Engineer: An arginine sits in a target loop, just ahead of a strand studded with more positive charge. The target is a bacterial DUF5615 domain-containing protein, and the binder is a 65-residue minibinder.

Target sequence: MKLKLDENIPQSAAMRLAALGYDVDTVLDEQLGGRSDEHVWAAAQAEDRFLVTHDLDFSDTRKFEPGKHAGVLIVRLPDSEQWRVGDHLVAWFSDSDARTWERCMVVATLRKVRVVRGATVQR

Starting binder: QIIITINIEYIYMNPEDEPEEIDPDERAELQNMAESMAEEIEKEEGGRRRVRVIFTFPFRNRRRR

Backbone model:
Amino acid sequence: MKLKLDENIPQSAAMRLAALGYDVDTVLDEQLGGRSDEHVWAAAQAEDRFLVTHDLDFSDTRKFEPGKHAGVLIVRLPDSEQWRVGDHLVAWFSDSDARTWERCMVVATLRKVRVVRGATVQR
Amino acid sequence: QIIITINIEYIYMNPEDEPEEIDPDERAELQNMAESMAEEIEKEEGGRRRVRVIFTFPFRNRRRR
Repeated sequence: MKLKLDENIPQSAAMRLAALGYDVDTVLDEQLGGRSDEHVWAAAQAEDRFLVTHDLDFSDTRKFEPGKHAGVLIVRLPDSEQWRVGDHLVAWFSDSDARTWERCMVVATLRKVRVVRGATVQR
Repeated sequence: QIIITINIEYIYMNPEDEPEEIDPDERAELQNMAESMAEEIEKEEGGRRRVRVIFTFPFRNRRRR
């Protein structure tokens, strides 16, 4: 599973996720830092990479329809937990089901992970 | 009739946690997505078929390590 980590995700988290067997790119490694949300999203889609971000704009399922994109995880942690976001990412991505989140919109918090999968249409 | 099924899975990080009611804002966002999809499909079908939306909300607890 290929991941792209947004600029606010520490490089140490990228290394730990790579140790779990994920193919991890970061916005900083590709010198995309400071780019608009549209640019970061476009880069992730072009590379077929699952995006990891703090940005709630990606939770708009009308704009970013699940099943029609490479997938996104939105990290929702209280400020008191941000210093260990890497620990939380490792916990979430250590679940073997995390590899099924491709093309999904995922919101992850301390308590739960919400996975919105692409709709199925029966004609 | 055309059926749209939207699956929303909840994974609780604590094995002892129980499911909560879905947040009203979250429900509204999903409904908005469903309406947008239904409108697109109705255009494709020329308004000749009704669209029904079904939501499913499965849950599980995360396995302990």

How do they meet?

Analyst: That arginine is the target's R111. The binder's first strand pairs with the target backbone from there to Q122, and its helix lies alongside. All structures here are model-generated, and the binding effects come from scoring them rather than from measurement.

Engineer: What does I41S+E44D do in the binder's helix?

Analyst: Computed binding goes down. I41 loses its packing against the target's V121, and E44 its salt bridge to the target's R123. Both replacements probably fall short of their partners.

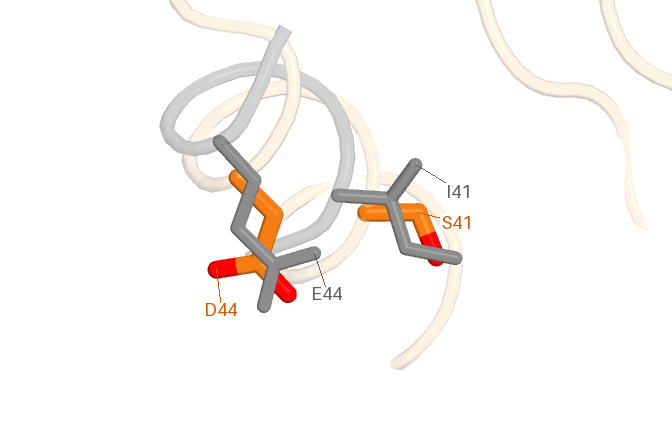
I41S+E44D, with the old binder overlaid on the new pose, in the close-up colours of gray for old side chains, orange for new and blue for target residues, none of which is near enough to appear here. In every panel, a dashed line is a polar contact in that particular model; a bond that most other predictions lack is treated as absent in the text.

Engineer: And E9D+E20Y, in the first strand and the following loop?

Analyst: That design ranks lower. D9 keeps the backbone bond to the target's V115 and the salt bridge to its R117. Neutral Y20 loses glutamate's packing and charge pairing with the target's R111, a plausible cost.

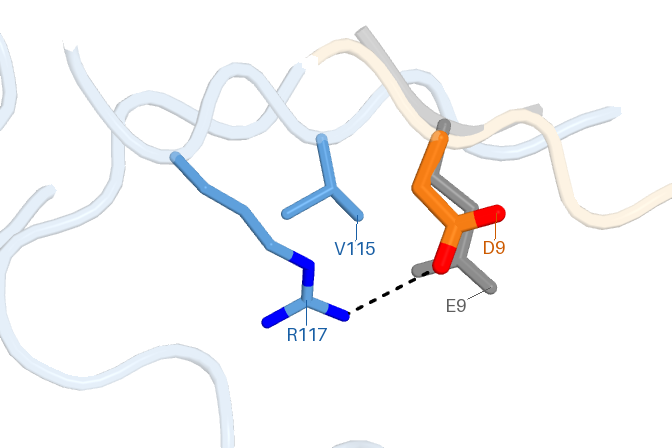
E9D with target residues V115 and R117.

Engineer: What about L30Y+N32Q in the helix?

Analyst: It is a better predicted binder and becomes the parent sequence. L30 has no lasting target contact, whereas Y30 hydrogen-bonds to the target's R114 and rests against its V116. Q32 turns a glancing contact with the target's R62 into a hydrogen bond. Extra reach may help at either position.

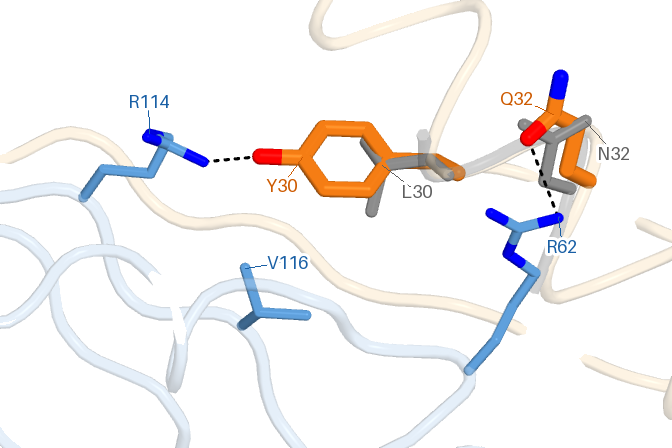
L30Y+N32Q with target residues R62, R114 and V116.

Engineer: How does Y12W+D17E fare, at the strand's end and in the loop?

Analyst: It is expected to be a much weaker binder. W12 adds the target's R111 to its contact with K112, while E17 keeps the salt bridge to R111 but stops packing there. The binder's E20 also loses contacts, so the larger side chains may disturb this corner.

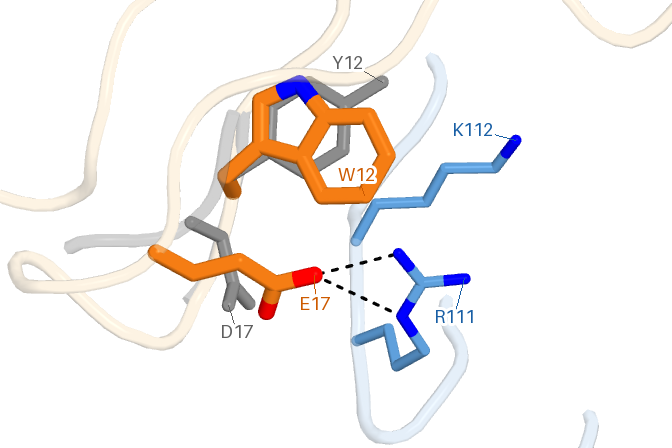
Y12W+D17E with target residues R111 and K112.

Engineer: What happens with I6M+M13T, in the strand and just past it?

Analyst: Computed binding drops sharply. M6 packs more closely on the target's A119, and T13 adds hydrogen bonds to the target backbone at L110 and R111. But methionine's contact with the target's W92 disappears, and polar bonds may be a poor substitute.

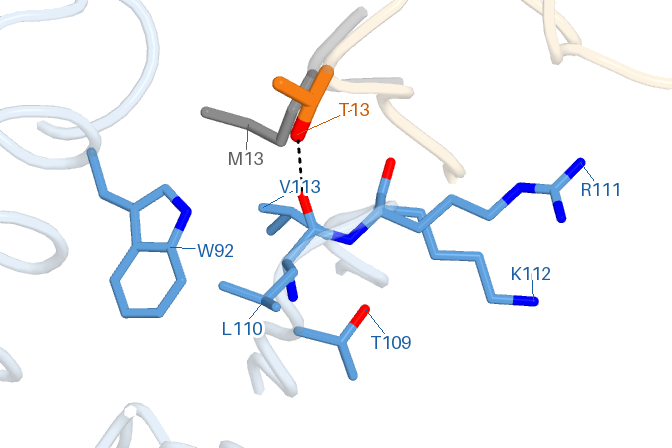
M13T with target residues including W92, L110 and R111.

Engineer: And E45Y in the helix with R60Y in the third strand?

Analyst: E45Y+R60Y is far inferior by the score. Y45 trades a salt bridge to the target's R123 for a hydrogen bond, and Y60 gives up arginine's bridges to the target's D95 and D97. Losing complementary charge is the likely cause.

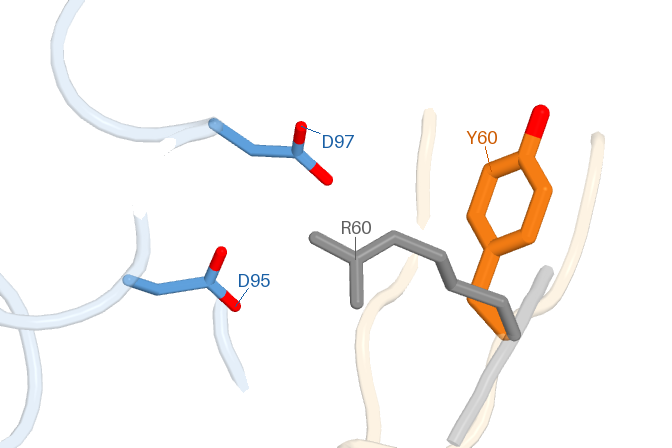
R60Y with target residues D95 and D97.

Engineer: What does E29A+Y30F do in the helix?

Analyst: It is a poorer predicted binder. A29 escapes the like charge of the target's D60 but loses a hydrogen bond to the target's T61 backbone. F30 lies against the target's R114 and V116 without a hydroxyl to bond to R114. Either loss could matter.

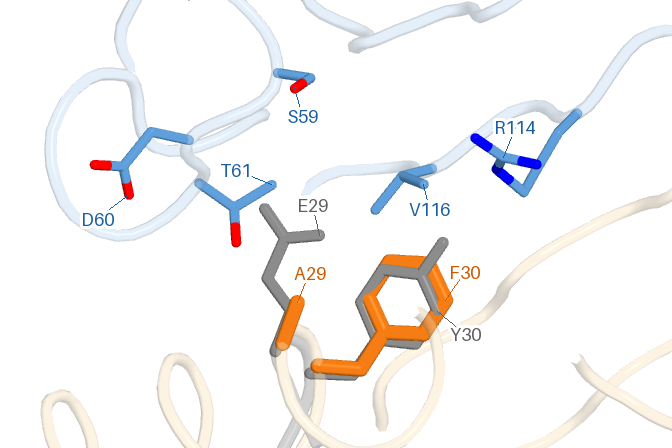
E29A+Y30F with target residues including D60, T61, R114 and V116.

Engineer: How about Y10H+E20R, in the strand and loop?

Analyst: The design ranks far lower. H10 still touches the target's R114, but hydrogen-bonds to its K112 where tyrosine packs. R20 forfeits salt bridges to the target's R111 and K112, and positive charge probably suits that patch badly.

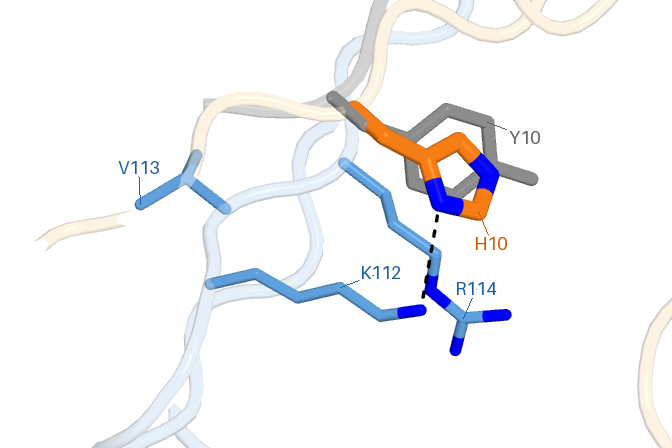
Y10H with target residues K112, V113 and R114.

Engineer: And I8V alone, midway along the strand?

Analyst: Computed binding goes up, and this becomes the parent sequence. Valine touches the target's R114 and V116 just as isoleucine does, so the contacts don't explain the gain. It is smaller and still branched near the backbone, a shape that suits strands.

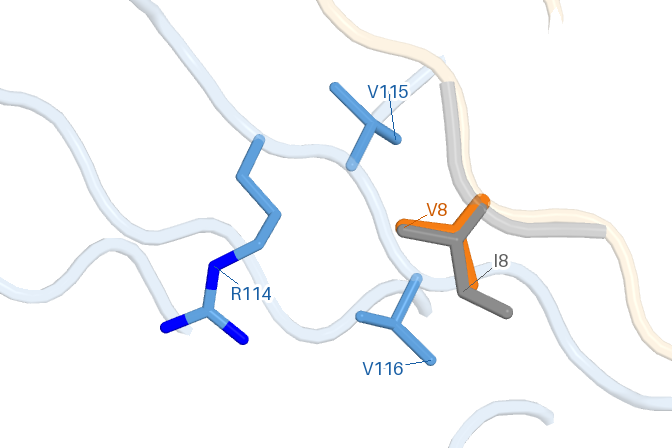
I8V with target residues R114, V115 and V116.

Engineer: What comes of T5Y+M13H, in the strand and loop?

Analyst: It is expected to be a weaker binder. Y5 adds packing on the target's T120 and Q122, and hydrogen-bonds to the latter. H13 keeps its backbone bond but loses methionine's packing on the target's W92 and R111. As with threonine, a polar replacement seems ill suited here.

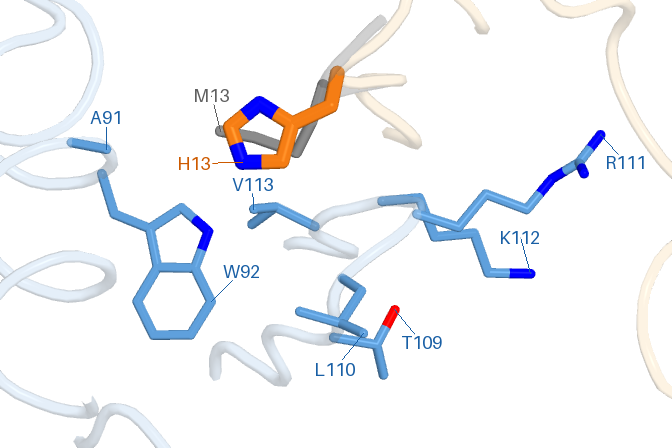
M13H with target residues including W92 and R111.

Engineer: What about S36H in the helix?

Analyst: Computed binding is about the same, so the parent sequence stays. Neither side chain holds a target contact. The binder's Q32 loses its hydrogen bond to the target's R62 at no evident cost.

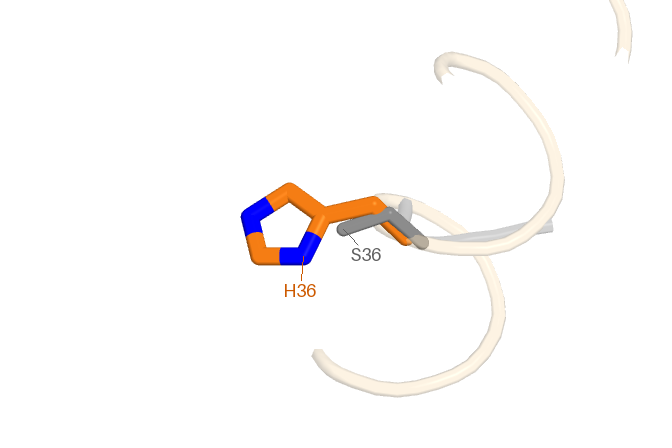
S36H, with no target residue near enough to draw.

Engineer: And V8M+Y10M, both in the first strand?

Analyst: That is a much poorer predicted binder. M8 touches the target's V116 but no longer its R114, while M10 keeps tyrosine's partners, the target's K112 and R114. The binder's Y30 loses its hydrogen bond to R114. Flexible methionines may support this region less well.

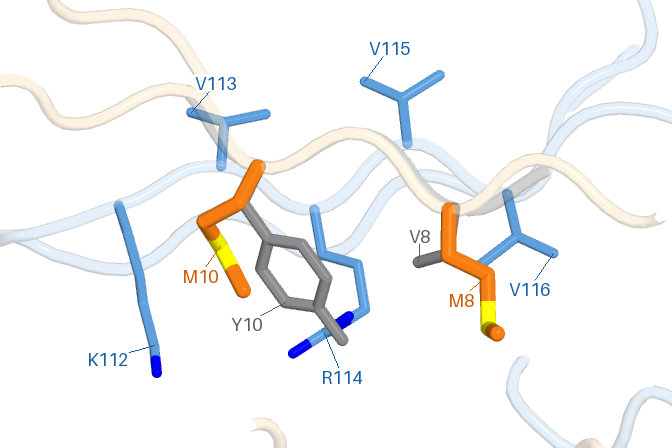
V8M+Y10M with the target strand from K112 to V116.

Engineer: How does I2Y+Y12P do, at opposite ends of that strand?

Analyst: It ranks much lower. Y2 packs against the target's V121 and R123, which isoleucine only grazes. P12 largely gives up tyrosine's contact with the target's K112. Proline also constrains the backbone and lacks an amide hydrogen, so it may distort the strand.

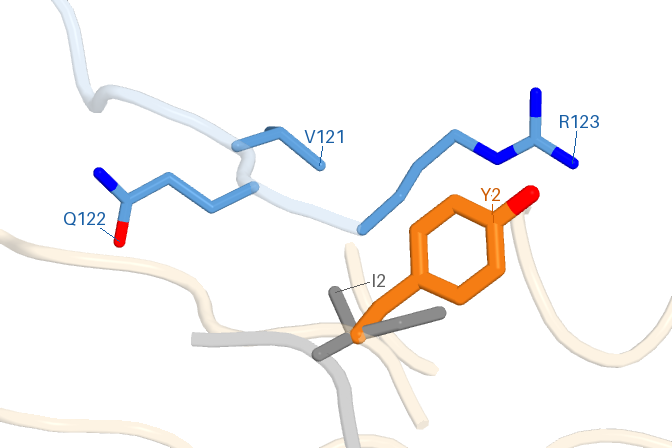
I2Y with target residues V121, Q122 and R123.

Engineer: What does I3T do near the strand's start?

Analyst: It is inferior by the score. The backbone bond to the target's Q122 survives, while distant packing fades, including the binder's M13 on the target's W92. The local contacts offer no explanation.

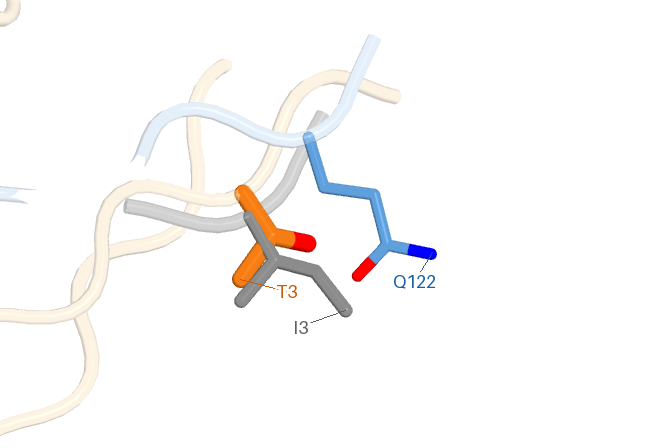
I3T with target residue Q122.

Engineer: And R27M+M37I in the helix?

Analyst: This design ranks higher and becomes the parent sequence. Position 27 has no persistent target contact before or after, and position 37 moves from the target's A119 to its E65. The binder's E26 and E29 gain salt bridges to the target's K112 and R114, respectively. The helix may sit more favorably, but neither replacement can take sole credit.

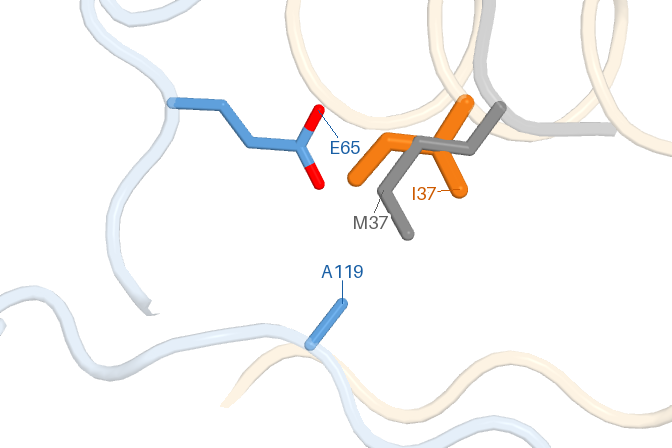
M37I with target residues E65 and A119.

Engineer: What about I3T+R65Q, at the binder's two ends?

Analyst: Computed binding falls. T3 retains the backbone bond to the target's Q122, and position 65 stays clear of the target. The binder's I11 and M13 lose the target's W101 and W92, respectively. The earlier result makes I3T the likelier cause.

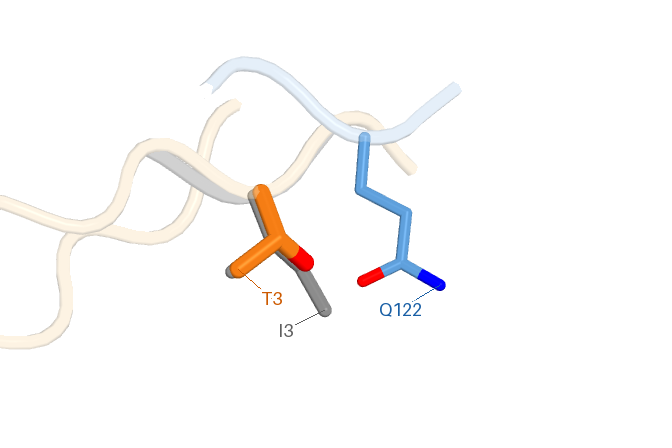
I3T with target residue Q122.

Engineer: How does S36H+V53I fare, in the helix and second strand?

Analyst: It ranks about level with the parent sequence, which is retained. Serine and histidine now both lie against the target's R62, and neither residue at 53 engages the target.

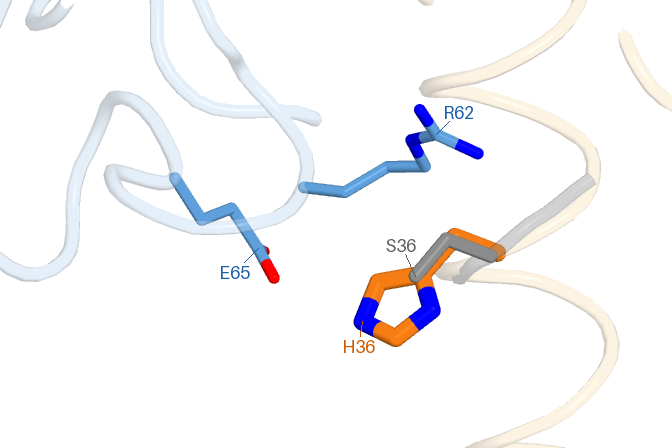
S36H with target residues R62 and E65.

Engineer: And S36H+R65Q, in the helix and tail?

Analyst: Predicted binding is essentially unchanged, and neither replacement is kept. H36 preserves the contact with the target's R62, and Q65, like arginine, has no stable target partner.

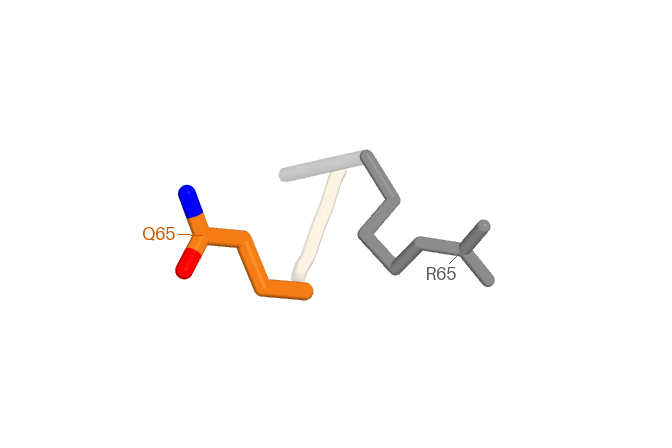
R65Q, with the old binder overlaid on the new pose and no target residue near enough to draw.

Engineer: What happens with N7K+Y10F in the first strand?

Analyst: The design is far inferior by the score. K7 keeps the backbone bond to the target's R117 but brings positive charge beside it. F10 still packs on the target's K112 and R114, and the binder's I11 loses the target's W101. Repulsion is plausible, though the missing hydroxyl could also matter.

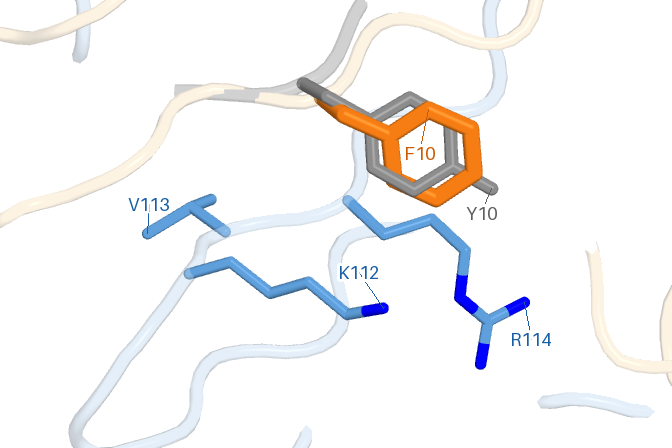
Y10F with target residues K112, V113 and R114.

Engineer: Which design is best overall?

Analyst: The one carrying I8V+R27M+L30Y+N32Q+M37I. It ranks far above the start, and its interface is predicted with confidence.

Final binder: QIIITINVEYIYMNPEDEPEEIDPDEMAEYQQMAESIAEEIEKEEGGRRRVRVIFTFPFRNRRRR

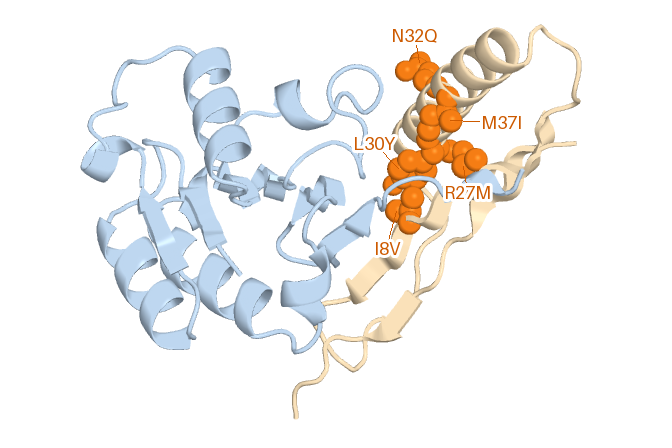
The final complex, with the target pale blue, the binder pale orange and side chains that differ from the start as orange spheres.

Engineer: What does this target want from a binder?

Analyst: The predictions favor a strand paired through the backbone at binder positions 3, 5, 7, 9, 11 and 13. They prefer isoleucine to threonine at 3, and compact valine at 8, against the target's V116. The best design keeps tyrosines at 10 and 12 over the target's K112, with hydrophobic I11 and M13 against its W101 and W92. In the helix, Y30 hydrogen-bonds to the target's R114, and I41 covers its V121.

They also favor matched charges: acidic binder residues at 9, 17, 20, 26, 29 and 44 facing the target's arginines and lysines, and the binder's R60 facing the target's D95 and D97. Binder position 36 accepts serine or histidine.

The predictions argue against positive charge at binder position 7 or 20, proline or tryptophan at 12, polar side chains at 13, and tyrosine in place of a salt bridge. Those warnings come from paired replacements, so each is an inference.